The target is coenzyme PQQ synthesis D from Alphaproteobacteria: MSETAQAPGQGVGQGSGIVPRLPRGVRLKFDETRGQWLLLAPERLVKVDDIAVAILKRCDGVATIEAIVEDLAATFAADRAQIDADVRRLLNELAAKRMVDL

The starting design is an 84-residue minibinder: QKIYEAEPDPDDPNVSRFPLKGFEKNVPNRVRVRDKNGNIHEFIVIVEKDGDDYKVSIRDVDDKDPDDYVEITSKSGYFYIELL

Predicted complex (target, then binder):
């Protein structure tokens, strides 16, 4: 019996870290005229700062939060624990508003 | 040119909400949003009624190209701005 269980459609996750992504209808857009980034969603415009952009650009549905944190800490030469806290805070806030899928 | 002050969204006081019914349509309107530090951010908004929906075109007041608007559609009669 191979339990089979097999994997109820789970190959993904593999049981490891969360892989964030932007849901359908949500996108980053660069406002070329102002040189700033916007996060656009139905009926909603969110003006985002550079740190939020760096995080959201890595929310590609492939990288785990841990991988995103390591990449950002290396890229900005910044304290990993602080980056981890900032990433999780932003993503949880946006997920509560359905602007990020976790 | 009318200036519209944001009201806080009752479900999230950090989100600014604008009821679209009160906007003058098809002309530029100025809207104000206050960030967490008390600073004012202003946008120019053109509201067009599109059947039962609204089309909202938005740009920053400081935009060098006054024709460079971002467009969204509102089915609820509101649009929302959040400053992170």
């Amino acid at each position: 019996m191979s339990e089979t269980a097999q994997a109820p459609g789970q190959g993904v996750g593999q049981g490891s870290g969360i892989v964030p992504r932007l849901p359908r209808g949500v996108r980053l857009k660069f406002d070329e005229t102002r040189g700033q980034w916007l996060l656009l969603a139905p009926e909603r415009l969110v003006k985002v700062d550079d740190i939020a952009v760096a995080i959201l650009k890595r929310c590609d549905g492939v990288a785990t939060i841990e991988a995103i944190v390591e990449d950002l800490a290396a890229t900005f030469a910044a304290d990993r624990a602080q980056i981890d806290a900032d990433v999780r805070r932003l993503l949880n806030e946006l997920a509560a508003k359905r602007m990020v899928d976790l | 040119q009318k200036i519209y002050e944001a009201e806080p969204d009752p479900d999230d006081p950090n989100v600014s909400r604008f009821p679209l019914k009160g906007f003058e349509k098809n002309v530029p309107n100025r809207v104000r949003v206050r960030d967490k530090n008390g600073n004012i951010h202003e946008f120019i908004v053109i509201v067009e009624k599109d059947g039962d929906d609204y089309k909202v075109s938005i740009r920053d007041v400081d935009d060098k190209d006054p024709d460079d608007y971002v467009e969204i559609t509102s089915k609820s009669g509101y649009f929302y701005i959040e400053l992170l």

The site centres on the target's exposed strand from R44 to K47 and the preceding loop, which carries P42 and E43. The binder's last strand pairs with this edge through backbone hydrogen bonds, while its acidic side chains reach the target's R34, K47 and K97. All structures and outcomes here come from computation, and none has been measured in the laboratory.

Trial 1. Binder V15 sits in a loop and grazes target R44 and K97. What does V15A do?

Result: Computed binding is about level, so the starting design stays. Alanine still brushes target R44 but no longer reaches K97, suggesting that valine's extra methyl groups contribute little.

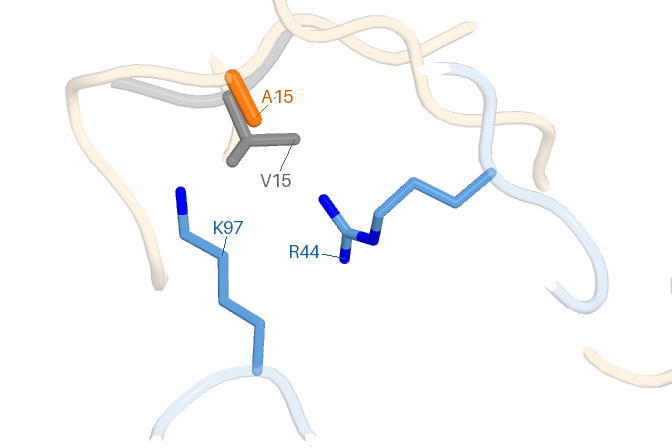
V15A is shown with target R44 and K97, with the old side chain in gray, the new one in orange and target residues in blue. Each close-up shows one of several predicted models, with close polar atoms joined by dashes; the description keeps to bonds found in a majority of the models.

Trial 2. Binder Y80, in the last strand, makes backbone hydrogen bonds with target E43 and L45 and rests against E43 and R44. How does Y80D fare?

Result: The mutation is predicted to impair binding and is dropped. No reliable bound arrangement emerges, so lost aromatic packing is only a possible explanation.

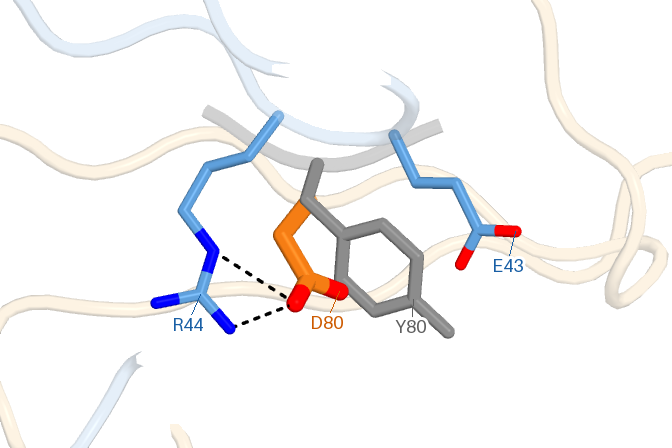
Y80D is shown with target E43 and R44.

Trial 3. The binder's terminal L84 lies against target V46 and V48 and pairs with the backbone of K47. What follows from L84E?

Result: Predicted binding hardly moves, and leucine stays. Glutamate only skims target K47, losing the packing and the backbone bond. New packing by binder I72 and F79 may compensate.

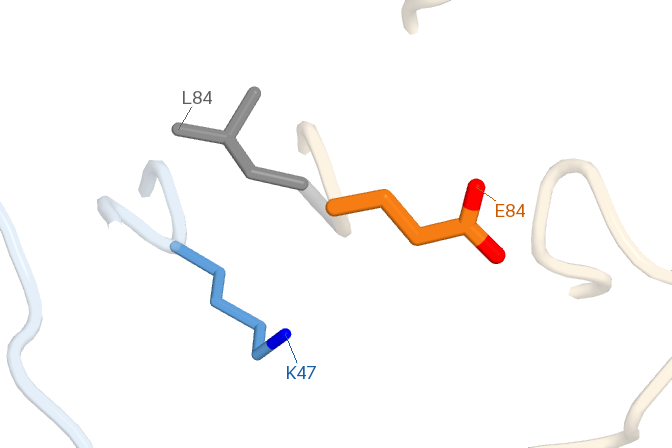
L84E is shown with target K47, the old binder superimposed on the new pose.

Trial 4. Binder L83, in the last strand, leans on target K47. What is the effect of L83E?

Result: It is expected neither to help nor to hurt, and is not kept. Glutamate also leans on target K47 but forms no salt bridge with it, and binder D60 loses its own bridge to that lysine. A nearby opposite charge apparently offers no automatic gain.

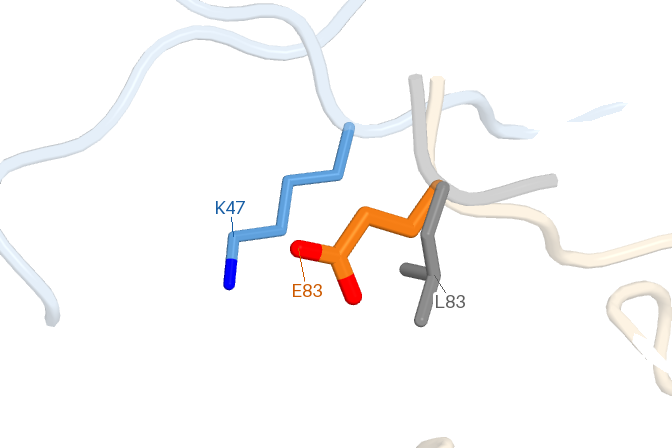
L83E is shown with target K47.

Trial 5. Binder I72, in the sixth strand, sits against target E43. What happens with I72W?

Result: The variant underperforms in silico, so isoleucine remains. Its placement on the target is uncertain. The bulky indole may be hard to fit beside the target's loop, but there are no dependable contacts to confirm this.

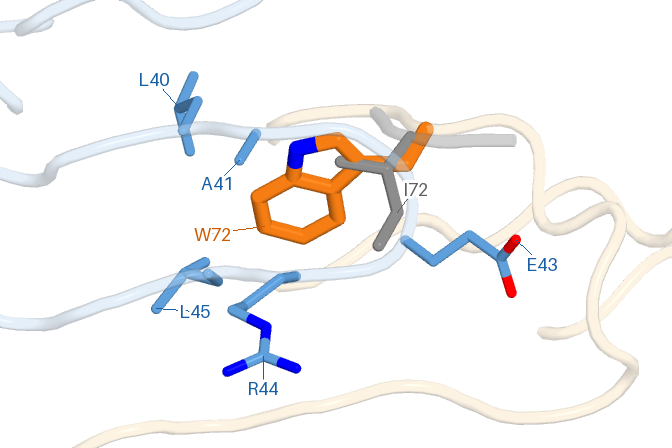
I72W is overlaid on the earlier design's pose, with target L40, A41, E43, R44 and L45.

Trial 6. Binder D12, in a loop, forms a salt bridge with K97 on a target helix. How does D12R compare?

Result: Computed binding goes down, and aspartate is retained. The complex cannot be modelled with confidence. Plausibly, reversing the charge turns attraction to the target's lysine into repulsion.

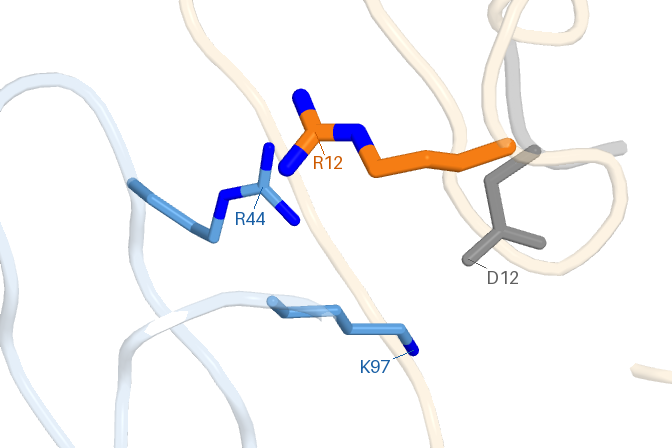
D12R is overlaid on the earlier design's pose, with target R44 and K97.

Trial 7. Binder L83 contacts target K47 from the end of the last strand. What does L83I do?

Result: It is predicted to improve binding greatly, and the variant becomes the best design so far. Isoleucine touches the same lysine, so the contacts do not explain the gain. One possibility is that its beta-branched side chain favors the strand conformation more than leucine or glutamate does.

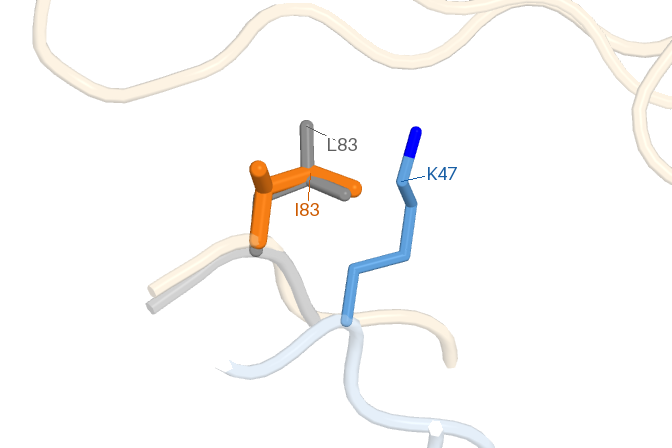
L83I is shown with target K47.

Trial 8. Binder T73, in the sixth strand, makes only glancing contact with target P42 and E43. How does T73P fare?

Result: Computed binding goes up, and T73P is carried forward with L83I. Position 73 now forms a backbone hydrogen bond with target E43, and binder I72 settles against target P42. Proline has no amide hydrogen to donate, so its ring probably holds the backbone where its carbonyl can accept the bond.

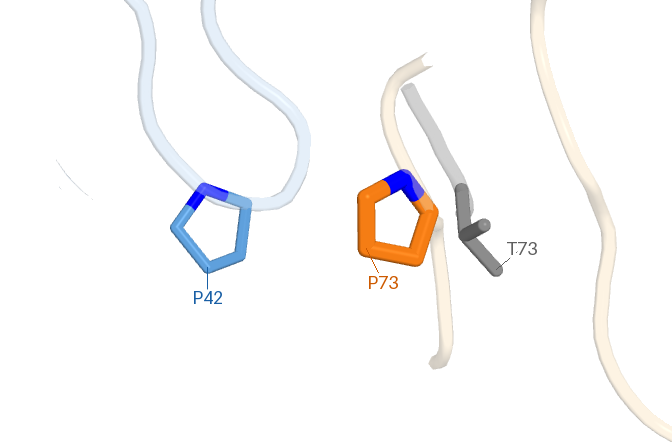
T73P is shown with target P42.

Trial 9. Binder H41, in the fourth strand, just reaches target K47. What comes of H41Q?

Result: In silico it roughly ties with the best design so far, and histidine stays. Glutamine forms a hydrogen bond to target K47, but such a bond may do little more than replace one with water.

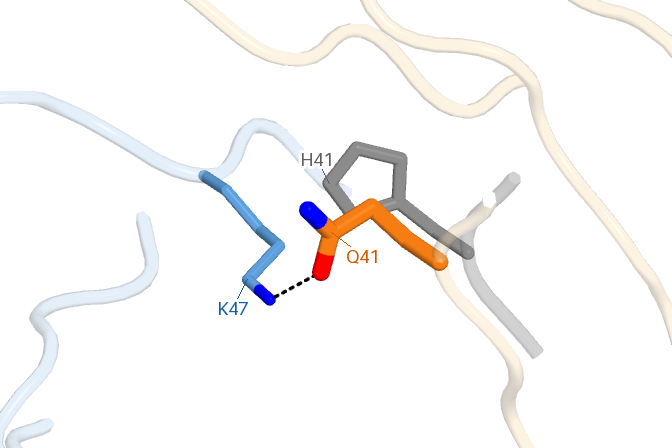
H41Q is shown with target K47.

Trial 10. Binder D9 lies in a loop, lightly touching target R44. What is the effect of D9G?

Result: Little change in binding is expected, and the mutation is left out. Glycine has no consistent contact with the target, which suggests that this position is peripheral.

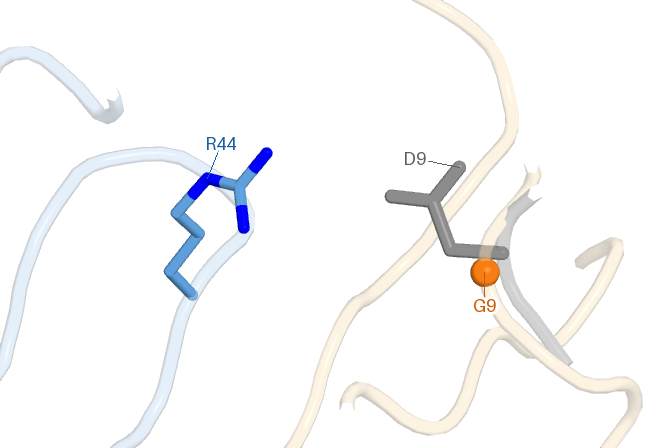
D9G is shown with target R44.

Trial 11. Binder Y80 still pairs with the backbone of target E43 and L45 and lies against E43 and R44. What does Y80D do with L83I and T73P in place?

Result: It is expected to hurt, and tyrosine is kept. This time a bound arrangement is modelled, in which aspartate preserves the backbone bonds and forms a salt bridge with target R44. However, its packing against target E43 is gone, binder S74 loses its hydrogen bond to that residue, and binder R17 comes near the like-charged target R44. Both Y80D trials suggest that the ring is worth more here than a negative charge.

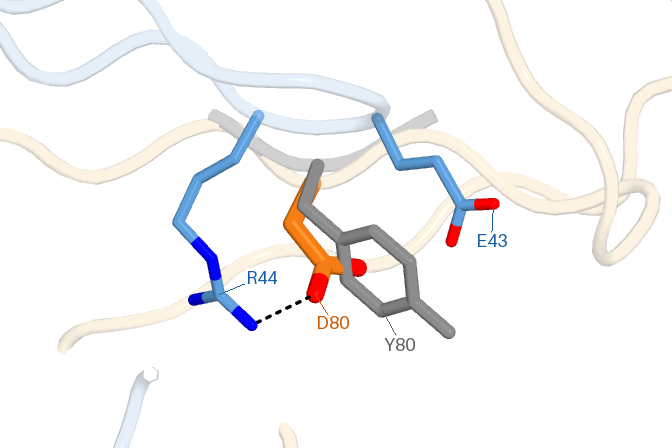
Y80D is shown with target E43 and R44.

Trial 12. Binder I81, in the last strand, has only marginal contact with target L45. How does I81T compare?

Result: Computed binding falls sharply, so isoleucine stays. Threonine brushes target L45 in the same way, leaving the loss unexplained by contacts. The larger, nonpolar isoleucine may support the binder's own fold and so hold the pairing strand in position.

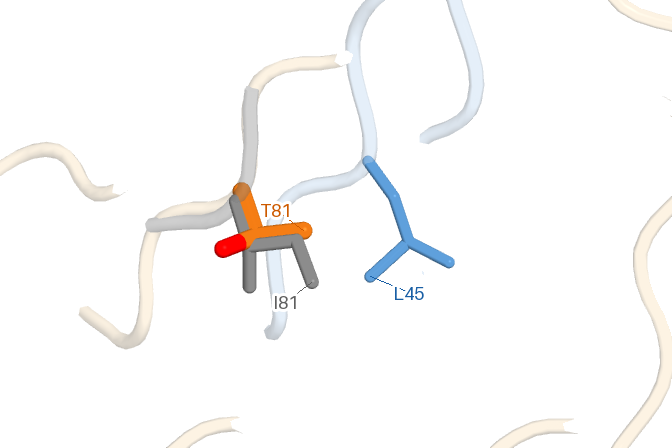
I81T is shown with target L45.

Trial 13. Binder D60, in the fifth strand, rests on target R34 and forms a salt bridge with target K47. What happens with D60E?

Result: The variant outperforms the best design so far by a wide margin in silico, and D60E is adopted. Glutamate keeps those contacts, adds packing against target K47, and forms hydrogen bonds with target Q36 and, through a backbone group, R34. Binder D68 also gains a salt bridge to target R34, although binder R59 now brings a like charge near it and binder F43 and D63 lose some packing. The extra methylene probably lets the same charge reach more partners.

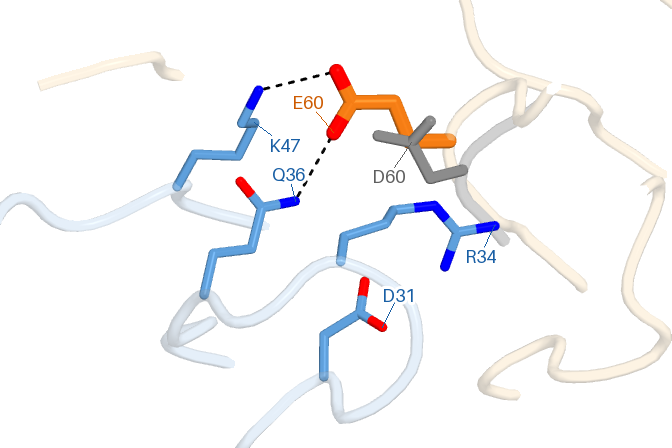
D60E is shown with target D31, R34, Q36 and K47.

Trial 14. Binder V47, in the fourth strand, has no lasting contact with the target. What follows from V47I?

Result: Predicted binding is essentially unchanged, and valine remains. Isoleucine does not engage the target either. Shifts elsewhere may cancel out: for example, binder D62 gains a salt bridge to target R34 while binder H41 loses a hydrogen bond to target K47.

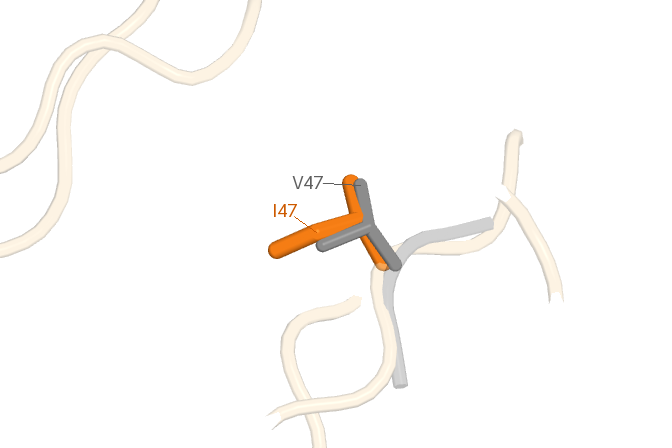
V47I is shown with no target residue near enough to draw.

Trial 15. Binder E82, in the last strand, pairs with the backbone of target L45 and K47, touches V46 and forms a salt bridge with K97. How does E82M fare?

Result: The two perform about equally in silico, so glutamate stays. Methionine keeps the backbone bonds and the contact with target V46, and lies against K97. That packing may make up for the lost salt bridge.

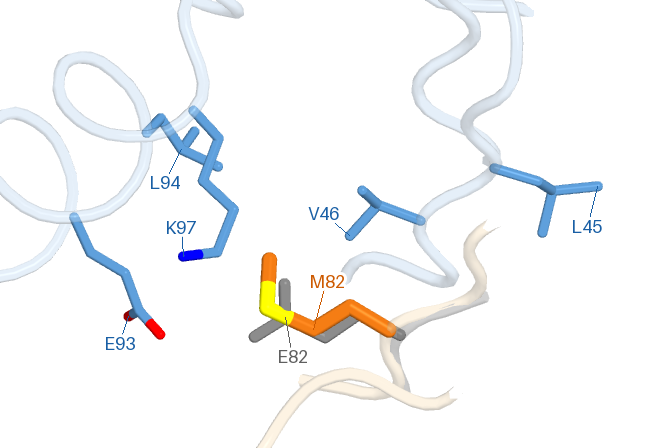
E82M is shown with target L45, V46, E93, L94 and K97.

Trial 16. Binder F79, in the last strand, nestles against target E43, R44 and L45. What does F79W do?

Result: It is predicted to impair binding and is set aside. Tryptophan touches the same residues, but hydrogen bonds are lost between binder H41 and target K47 and between binder S76 and target E43. The larger ring may disturb the fit, despite a new salt bridge from binder D62 to target R34.

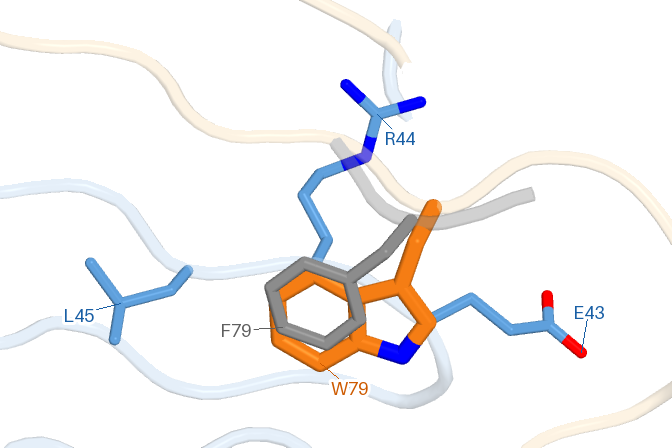
F79W is shown with target E43, R44 and L45.

Trial 17. With binder F79 still against target E43, R44 and L45, what is the effect of F79M?

Result: Computed binding holds about steady, and phenylalanine is retained. Methionine covers the same target residues. Binder I72 and P73 gain packing and D62 again bridges to target R34, while binder K75 loses a backbone hydrogen bond to target E43. A flexible nonpolar chain seems to fit here more easily than tryptophan.

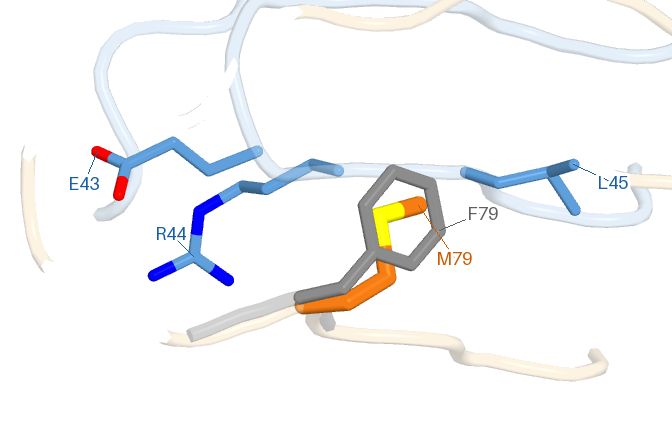
F79M is shown with target E43, R44 and L45.

The best design overall carries D60E, T73P and L83I: QKIYEAEPDPDDPNVSRFPLKGFEKNVPNRVRVRDKNGNIHEFIVIVEKDGDDYKVSIREVDDKDPDDYVEIPSKSGYFYIEIL

It is predicted to bind far better than the starting design, and its interface is modelled with confidence.

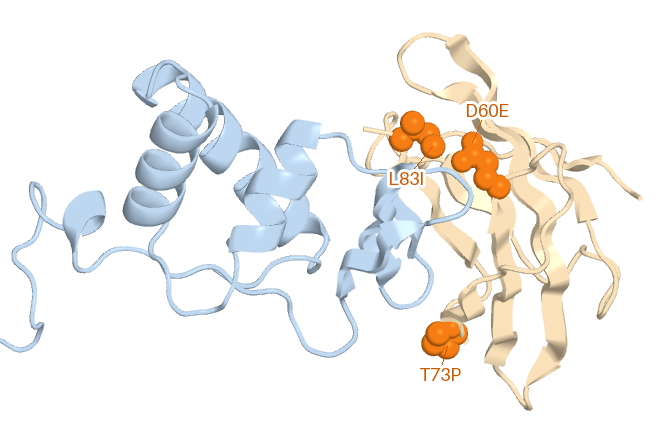
The final complex is shown with the target in pale blue, the binder in pale orange and the side chains that differ from the start as orange spheres.

For this target, the predictions favor a binder that pairs its backbone with the edge from E43 to K47, here through binder positions 80, 82 and 84. Along that stretch of the binder they favor tyrosine at 80 and isoleucine at 81 and 83, the isoleucines perhaps acting through the strand's shape and support. Binder position 79 takes phenylalanine or methionine, and 82 takes glutamate or methionine.

Around the paired strands, the predictions favor proline at binder position 73 and isoleucine at 72, against the target's P42 and E43. The target's basic residues are well served by a long acidic side chain at binder position 60, where glutamate spans target R34, Q36 and K47, and by aspartate at binder position 12, facing target K97.

The binder changes to avoid, by these predictions, are arginine at 12, tryptophan at 72 or 79, aspartate at 80 and especially threonine at 81. The mutations tried at 9, 15, 41, 47 and 84 make little computed difference, and an added hydrogen bond or salt bridge does not by itself ensure better predicted binding.